The surface this binder covers is a largely hydrophobic groove, with helices along its sides and β-strands beneath. It belongs to an SRPBCC family protein from Bacteroidota, and the sequence used may be just one domain of it. The structures and binding outcomes here are all computed predictions, with no measured affinities behind them.

Target sequence: MTTYESDIKTIRCSAEKAYSLFADLNNISKIKDKIPADKVQSLEFDTDSCSVAIDPLGKITFVVENREPFETIKFGAKESPVAFNLWIQFKEMAENDTRMKLTIKAELPMMIKAMFGSKIQDFLNSMAETIIISLNNNSL

Starting binder sequence: SEEELEEEFEKYFDELAEEIIELYEEAKKSGGDEDDSDYPALAALLPMIAFASTLALAAVYARRRQ

Modelled complex:
């Protein structure tokens, strides 16, 4: 089991608001037309799950495994050939001053870990950065 | 800037996806004696990245609705 953690980021909104963006996977409907359509064959989702199909790789269903309101959302992969979990964690320090951290745990074969480990780490940091820039977009 | 965030993230995903798909197809095509454990991991890795990307982009576009 290999663990990757993002840097801890600061977001300028409440933990409740940040949490709400990820707690209901129907929120994916807001970007359905923007998903890289060339690679993603289909996206199917509901409150608790999202199925991602990519040719030629196949389809994997991701599910919300645990919700701790305003603190943590845990995702997992259903019937995946490798174990995978993603946590999004928040801690409100003061009004509209929240810390966020992303964690991925995956069961990766040694060769895949060697080839993609740093890329997964870089991706996780990029994901965190994208989220905080979006949430902190108070350009005045 | 919102368009810039979207474009940067999509470009990152596309580059990673191309790399993963190329390796998957090479391992499948050239591996007469290859270990089966690598194919399932490669096949799962990109959907995992795609899912995480989808979550990030959903947060971006949810913010725009404010």
């Amino acid at each position: 089991m290999t663990t990757y953690e993002s840097d801890i980021k600061t977001i300028r909104c409440s933990a409740e608001k940040a949490y709400s963006l990820f707690a209901d996977l129907n929120n994916i409907s807001k970007i359905k037309d923007k998903i890289p359509a060339d690679k993603v064959q289909s996206l199917e989702f509901d409150t608790d799950s999202c199925s991602v199909a990519i040719d030629p790789l196949g389809k994997i269903t991701f599910v919300v495994e645990n919700r701790e309101p305003f603190e943590t959302i845990k995702f997992g992969a259903k019937e995946s050939p490798v174990a995978f979990n993603l946590w999004i964690q928040f801690k409100e320090m003061a009004e509209n001053d929240t810390r966020m951290k992303l964690t991925i745990k995956a069961e990766l074969p040694m060769m895949i870990k060697a080839m993609f480990g740093s890329k997964i780490q870089d991706f996780l940091n990029s994901m965190a950065e994208t989220i905080i820039i979006s949430l902190n977009n108070n350009s005045l | 800037s919102e368009e810039e965030l979207e474009e940067e993230f999509e470009k990152y995903f596309d580059e990673l996806a191309e790399e993963i798909i190329e390796l998957y197809e090479e391992a499948k095509k050239s591996g007469g004696d290859e270990d089966d454990s690598d194919y399932p991991a490669l096949a799962a890795l990109l959907p995992m990245i795609a899912f995480a990307s989808t979550l990030a982009l959903a947060a971006v576009y949810a913010r725009r609705r404010q």

The binder is a 66-residue minibinder with two helices. The first runs along the target's Phe116, Lys119 and Phe123, while the second lies in the groove and reaches strand residues such as Phe62, Phe75 and Phe84. Every substitution is made in the binder, and each design is compared with the best design so far, initially the starting sequence.

Ile49Leu, in the second helix, is predicted to strengthen binding. Both side chains rest against the target's Phe123, and the binder's Glu2 picks up a contact with Ile133. The unchanged partner explains little, but leucine generally suits a helix better than β-branched isoleucine and may fit the ring more comfortably. Leu49 is carried forward.

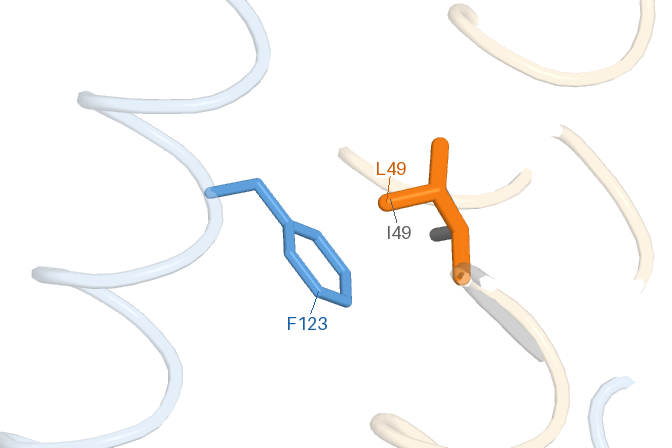
Ile49Leu beside the target's Phe123, with the old side chain in gray, the new one in orange and target residues in blue. In every panel, a dashed line is a polar contact in that particular model; a bond that most other predictions lack is treated as absent in the text.

With Phe9Tyr, in the first helix, predicted affinity is lower. Phe9 sits against the target's Phe123, Ser126 and Met127, whereas tyrosine only grazes these and Thr130. The binder's Arg63 gains a backbone hydrogen bond to Ser134, but Glu2 loses Ile133. The added hydroxyl is probably hard to accommodate beside the nonpolar Phe123 and Met127, and Phe9 stays.

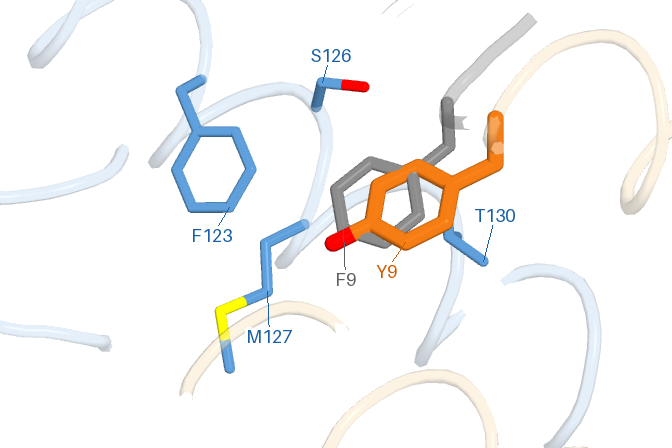
Phe9Tyr with the target's Phe123, Ser126, Met127 and Thr130.

Ile20Leu is expected to reduce affinity. Ile20, in the first helix, leans on the target's Phe116. The leucine variant cannot be placed reliably on the target, so there are no new contacts to interpret. Since the two residues are isomers, side-chain shape may matter here. Ile20 is retained.

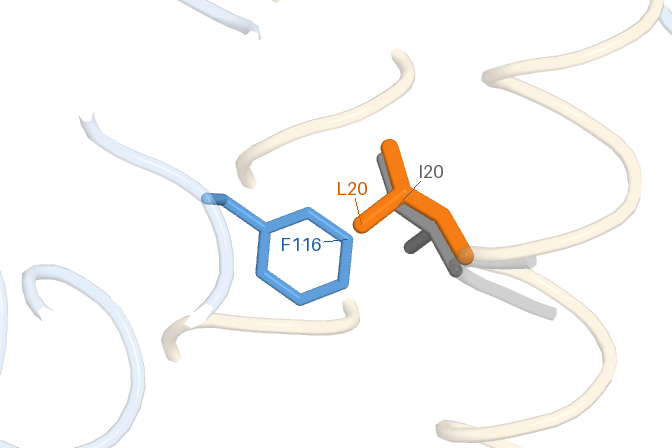
Ile20Leu next to the target's Phe116.

Phe9Arg brings a large predicted loss. It replaces the ring that meets the target's Phe123, Ser126 and Met127 with a long, charged side chain, and the resulting binding arrangement is uncertain. A plausible reading is that this patch tolerates a charge even less than a hydroxyl. The substitution is dropped.

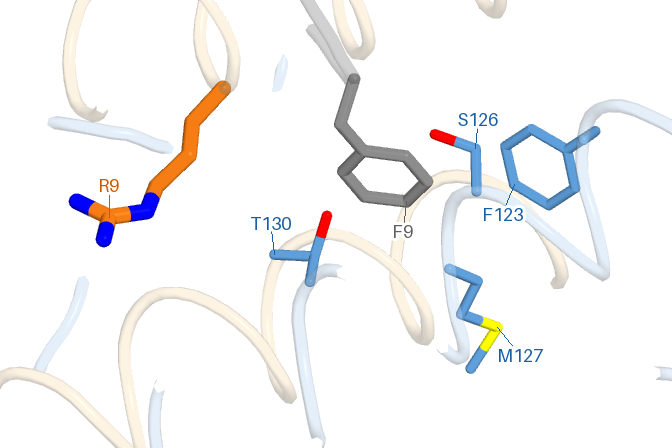
Phe9Arg, overlaid on the earlier design's pose, with the target's Phe123, Ser126, Met127 and Thr130.

Combining Phe9Tyr with Tyr61Leu is computed to be strongly unfavorable. Tyr61, late in the second helix, lies against the target's Lys30, Ile31 and Lys34 and hydrogen bonds to Lys34, which a leucine side chain cannot do. The variant has no dependable modelled position. The drop exceeds that of Phe9Tyr alone, suggesting that Leu61 adds to it, though it is not tested separately. Neither substitution is kept.

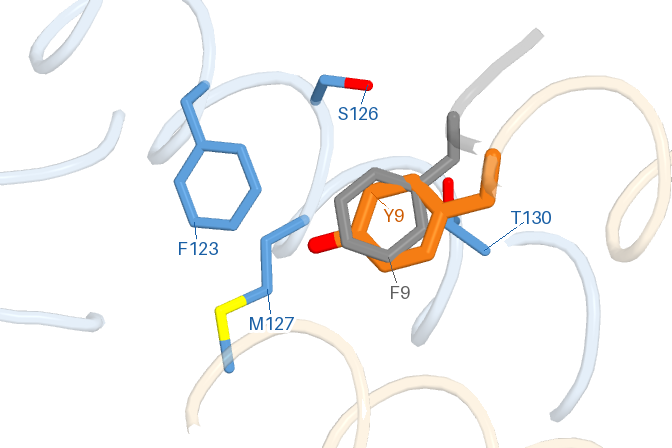
Phe9Tyr, from the design that also has Tyr61Leu, with the target's Phe123, Ser126, Met127 and Thr130.

Met48Phe together with Arg63His is expected to enhance affinity greatly. In the middle of the second helix, Met48 touches the target's Phe62 and Phe84, and phenylalanine keeps both while extending to Asn85, Leu86 and Ile104. The binder's nearby Ala44 and Leu45 now meet Phe84 too.

At the end of that helix, Arg63 sits close to the target's Lys17, a pairing of like charges. The mostly neutral histidine instead hydrogen bonds to the Ser134 backbone and contacts Leu135, Ser139 and Leu140. Fuller packing and relief of repulsion are both plausible causes, and this design cannot separate them. Both substitutions enter the best design so far.

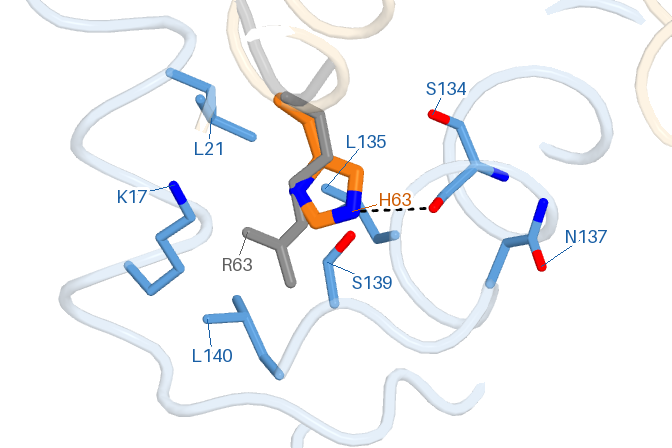
Arg63His with nearby target residues, including Lys17, Ser134, Leu135, Ser139 and Leu140.

Val60His is predicted to weaken binding. Valine, in the second helix, fits against the target's Thr130 and Ser134. Histidine keeps Thr130 and hydrogen bonds to its backbone, while the binder's own backbone bonds to Ser134. Elsewhere, Glu2 loses its hydrogen bond to Ser134 and Phe51 loses Leu25. The new bonds may not repay the cost of fitting a larger, polar ring here, so Val60 remains.

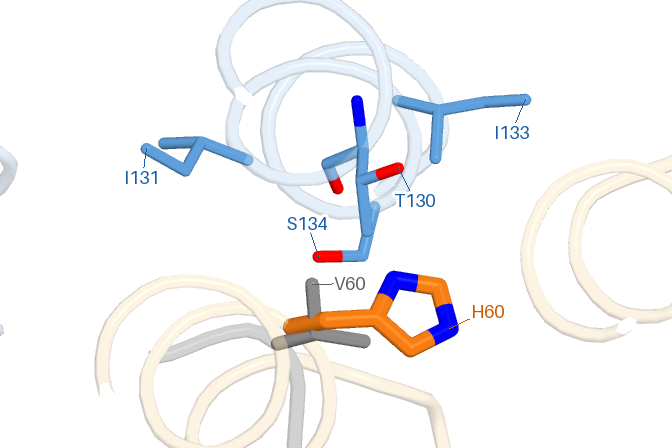
Val60His among the target's Thr130, Ile131, Ile133 and Ser134.

For Phe9Tyr paired with Thr54Leu, predicted affinity is much lower. Tyr9 keeps the target's Phe123, Ser126 and Met127 but loses Thr130. In the second helix, position 54 trades threonine's contact with Ile28 for leucine's with Ile31, Ile35 and Leu43, while the binder's Pro47 loses Val52 and Val60 loses Thr130. The bulkier leucine might nudge the helix, but its effect cannot be separated from the tyrosine's. Both are discarded.

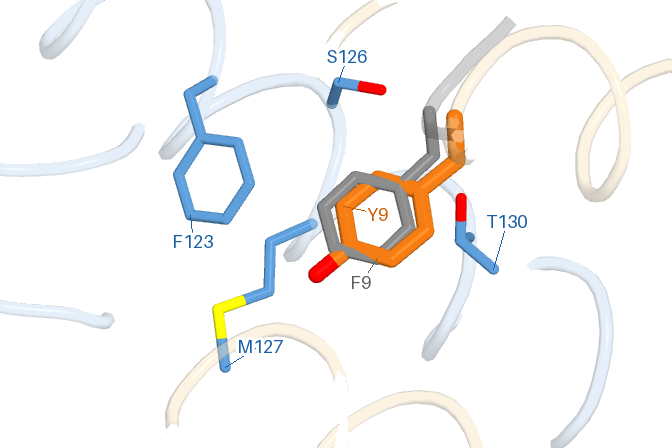
Phe9Tyr, from the design that also has Thr54Leu, with the target's Phe123, Ser126, Met127 and Thr130.

Leu16Lys is computed to be highly unfavorable. Leu16, in the first helix, nestles between the target's Phe116, Phe123 and Lys119. Lysine keeps only Lys119, and the salt bridge from the binder's Glu19 to that residue disappears. The likely problem is that an aromatic patch loses its hydrophobic cover while a positive charge arrives beside another. Leu16 stays.

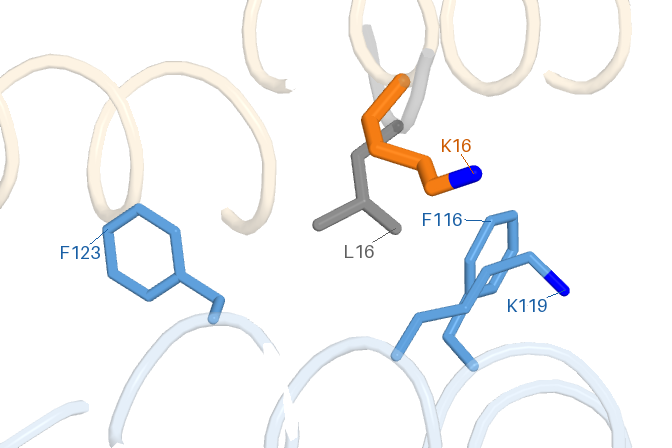
Leu16Lys with the target's Phe116, Lys119 and Phe123.

Pro47Ala leaves predicted affinity about the same. This second-helix proline touches the target's Val52, Ile54, Leu57, Ile60 and Phe62, and alanine retains just Ile60 and Phe62. Neighboring binder residues adjust, with Ala43 reaching Leu57 as Leu46 leaves it. Alanine's better helix geometry may offset the lost packing. Without a predicted gain, Pro47 is kept.

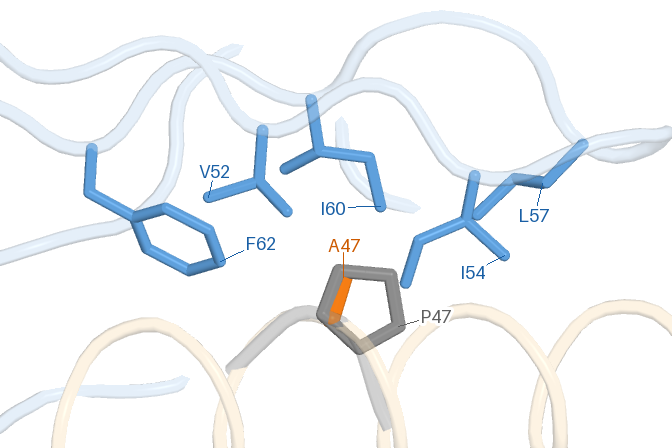
Pro47Ala with the target's Val52, Ile54, Leu57, Ile60 and Phe62.

Ser53Lys is computed to be favorable. Serine, in the second helix, hardly reaches the target's Phe123, whereas lysine makes steady contact with it. The binder's Ala59 also regains Leu21, although Leu45 loses Phe116. Lysine's hydrocarbon stem can lie along an aromatic ring, and it favors a helix more than serine does, so either property could contribute. Lys53 joins the best design so far.

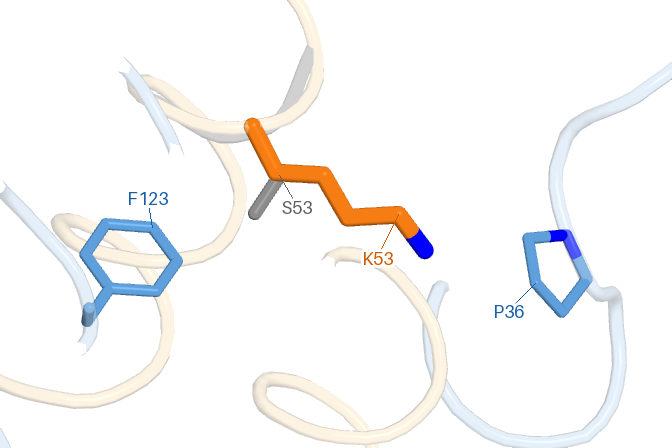
Ser53Lys near the target's Pro36 and Phe123.

Phe9Tyr on this updated background gives a predicted loss. This time tyrosine keeps all of phenylalanine's target partners, Phe123, Ser126, Met127 and Thr130, although the binder's Glu2 again loses Ile133. The local contacts do not explain the result, which is consistent with a cost from the hydroxyl itself. Phe9 is retained.

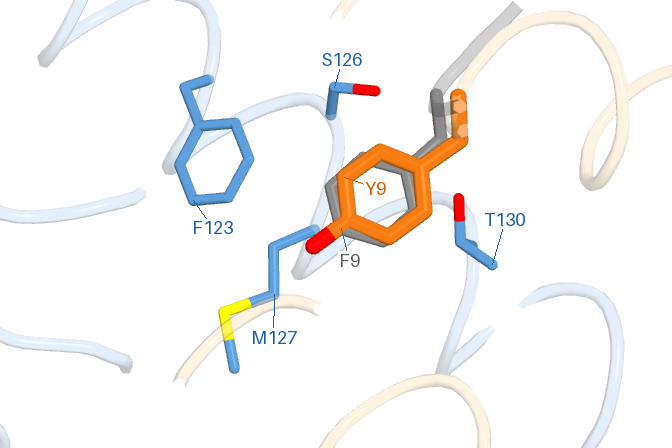
Phe9Tyr in the Lys53 background, with the target's Phe123, Ser126, Met127 and Thr130.

Phe48Asp makes no appreciable difference to predicted binding. Aspartate still touches the target's Phe62 and Phe84 but gives up Asn85, Leu86 and Ile104, and the binder's Ala44 and Leu45 lose Phe84. A charge in so hydrophobic a site would normally be costly, and the contacts do not explain the tolerance. The result hints that the earlier predicted gain owes more to His63 than to the ring's extra reach, although Arg63His is never tested alone. Phe48 stays.

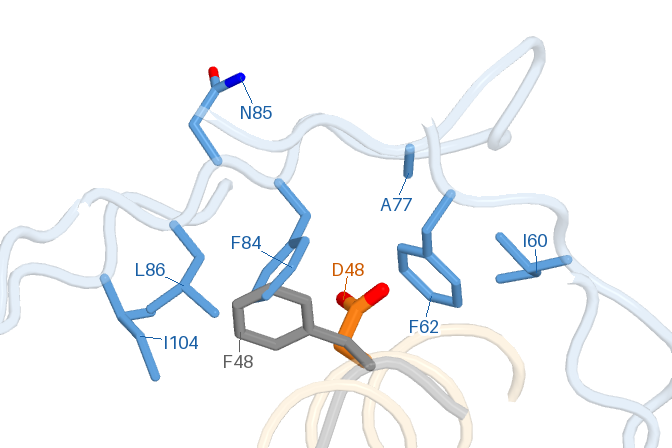
Phe48Asp with nearby target residues, including Phe62, Phe84, Asn85, Leu86 and Ile104.

With Leu5Ile, predicted affinity is essentially unchanged. Leucine, near the start of the first helix, touches the target's Ile133, and isoleucine adds Glu129 and Thr130. This edge of the interface seems to accept either hydrophobic shape, and Leu5 remains.

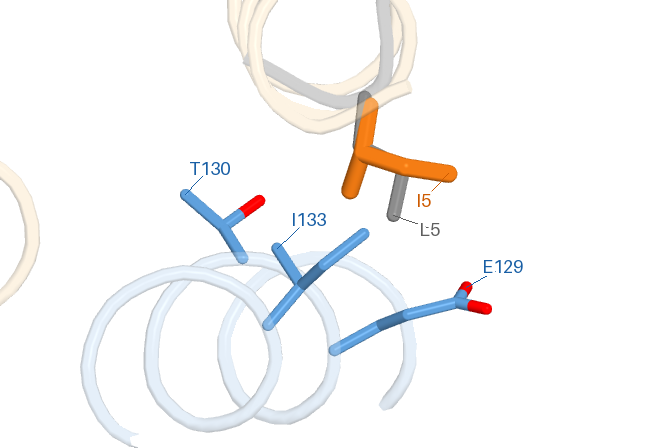
Leu5Ile beside the target's Glu129, Thr130 and Ile133.

Ala62Leu is computed to be neutral. Alanine, near the end of the second helix, meets the target's Lys30, and leucine also reaches Leu21 and Asn27. There appears to be room for a larger side chain, but covering this partly polar rim may be worth little. The substitution is not adopted.

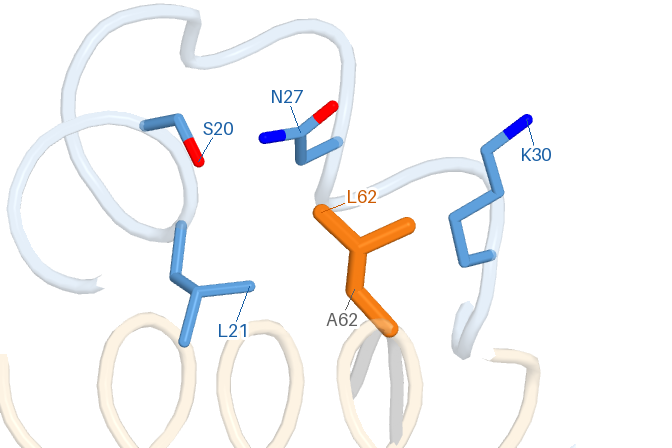
Ala62Leu with the target's Ser20, Leu21, Asn27 and Lys30.

Glu2Ala combined with Glu10Leu is expected to leave affinity much as it is. Both lie in the first helix. Glu2 touches the target's Ile133 and hydrogen bonds to Ser134, while alanine keeps only Ile133. Position 10 has no lasting target contact with either residue. The hydrogen bond therefore looks dispensable, unless the two changes offset each other. Neither is carried forward.

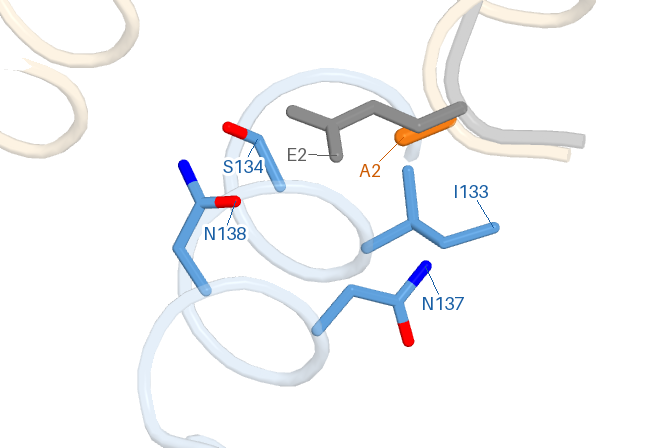
Glu2Ala near the target's Ile133, Ser134, Asn137 and Asn138.

Asp36Glu yields neither a predicted gain nor a loss. The position lies in the loop between the binder's helices, where neither side chain consistently touches the target. Far away, the binder's Arg65 comes near the like-charged Lys30. A neutral result is reasonable for a swap that preserves charge outside the interface, and Asp36 is kept.

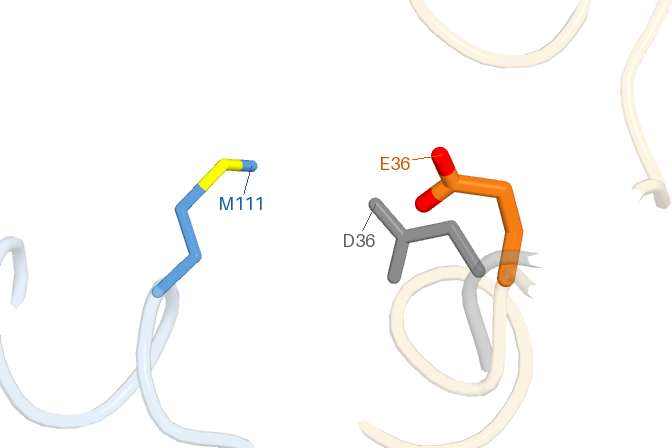
Asp36Glu with the target's Met111.

The best design overall carries Met48Phe, Ile49Leu, Ser53Lys and Arg63His. It is predicted to bind much more strongly than the starting design, and its interface is modelled with confidence.

Final binder sequence: SEEELEEEFEKYFDELAEEIIELYEEAKKSGGDEDDSDYPALAALLPFLAFAKTLALAAVYAHRRQ

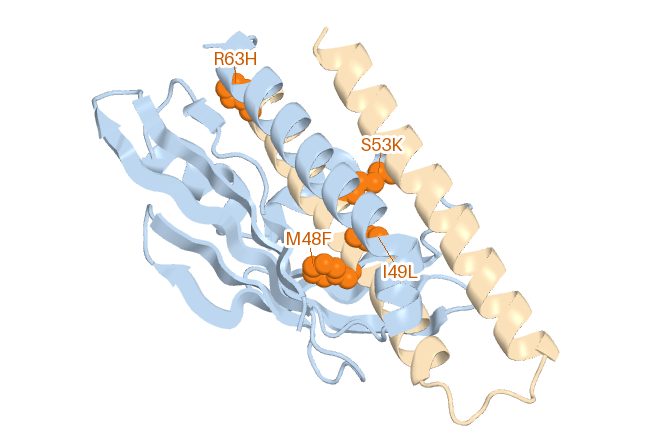
The whole final complex, with the target in pale blue, the binder in pale orange and side chains that differ from the start as orange spheres.

For this target, the predictions favor close, mostly nonpolar coverage of the helical surface bearing Phe116, Phe123 and Met127. On the binder's first helix, that means phenylalanine at 9, leucine at 16 and isoleucine at 20, with Glu19 paired to the target's Lys119. On the second, Leu49 and the long side chain of Lys53 meet Phe123. Phe48 and Phe51 face the strands, although position 48 is unexpectedly tolerant and Phe51 is untested. Toward the helix end, the predictions favor compact valine at 60 and, as part of the pair with Phe48, histidine at 63 beside the target's Ser134 and Leu135.

The changes they disfavor are a hydroxyl or positive charge at binder position 9, lysine at 16, leucine at 20 and histidine at 60. Leucine at 54 or 61 is suspect, but each appears only alongside Tyr9. The substitutions tried at 2, 5, 10, 36, 47 and 62 barely move predicted affinity. Extra contacts alone are a poor guide here, and the predictions seem most responsive to how well the side chains around the target's Phe116 and Phe123 match those rings in shape and chemistry.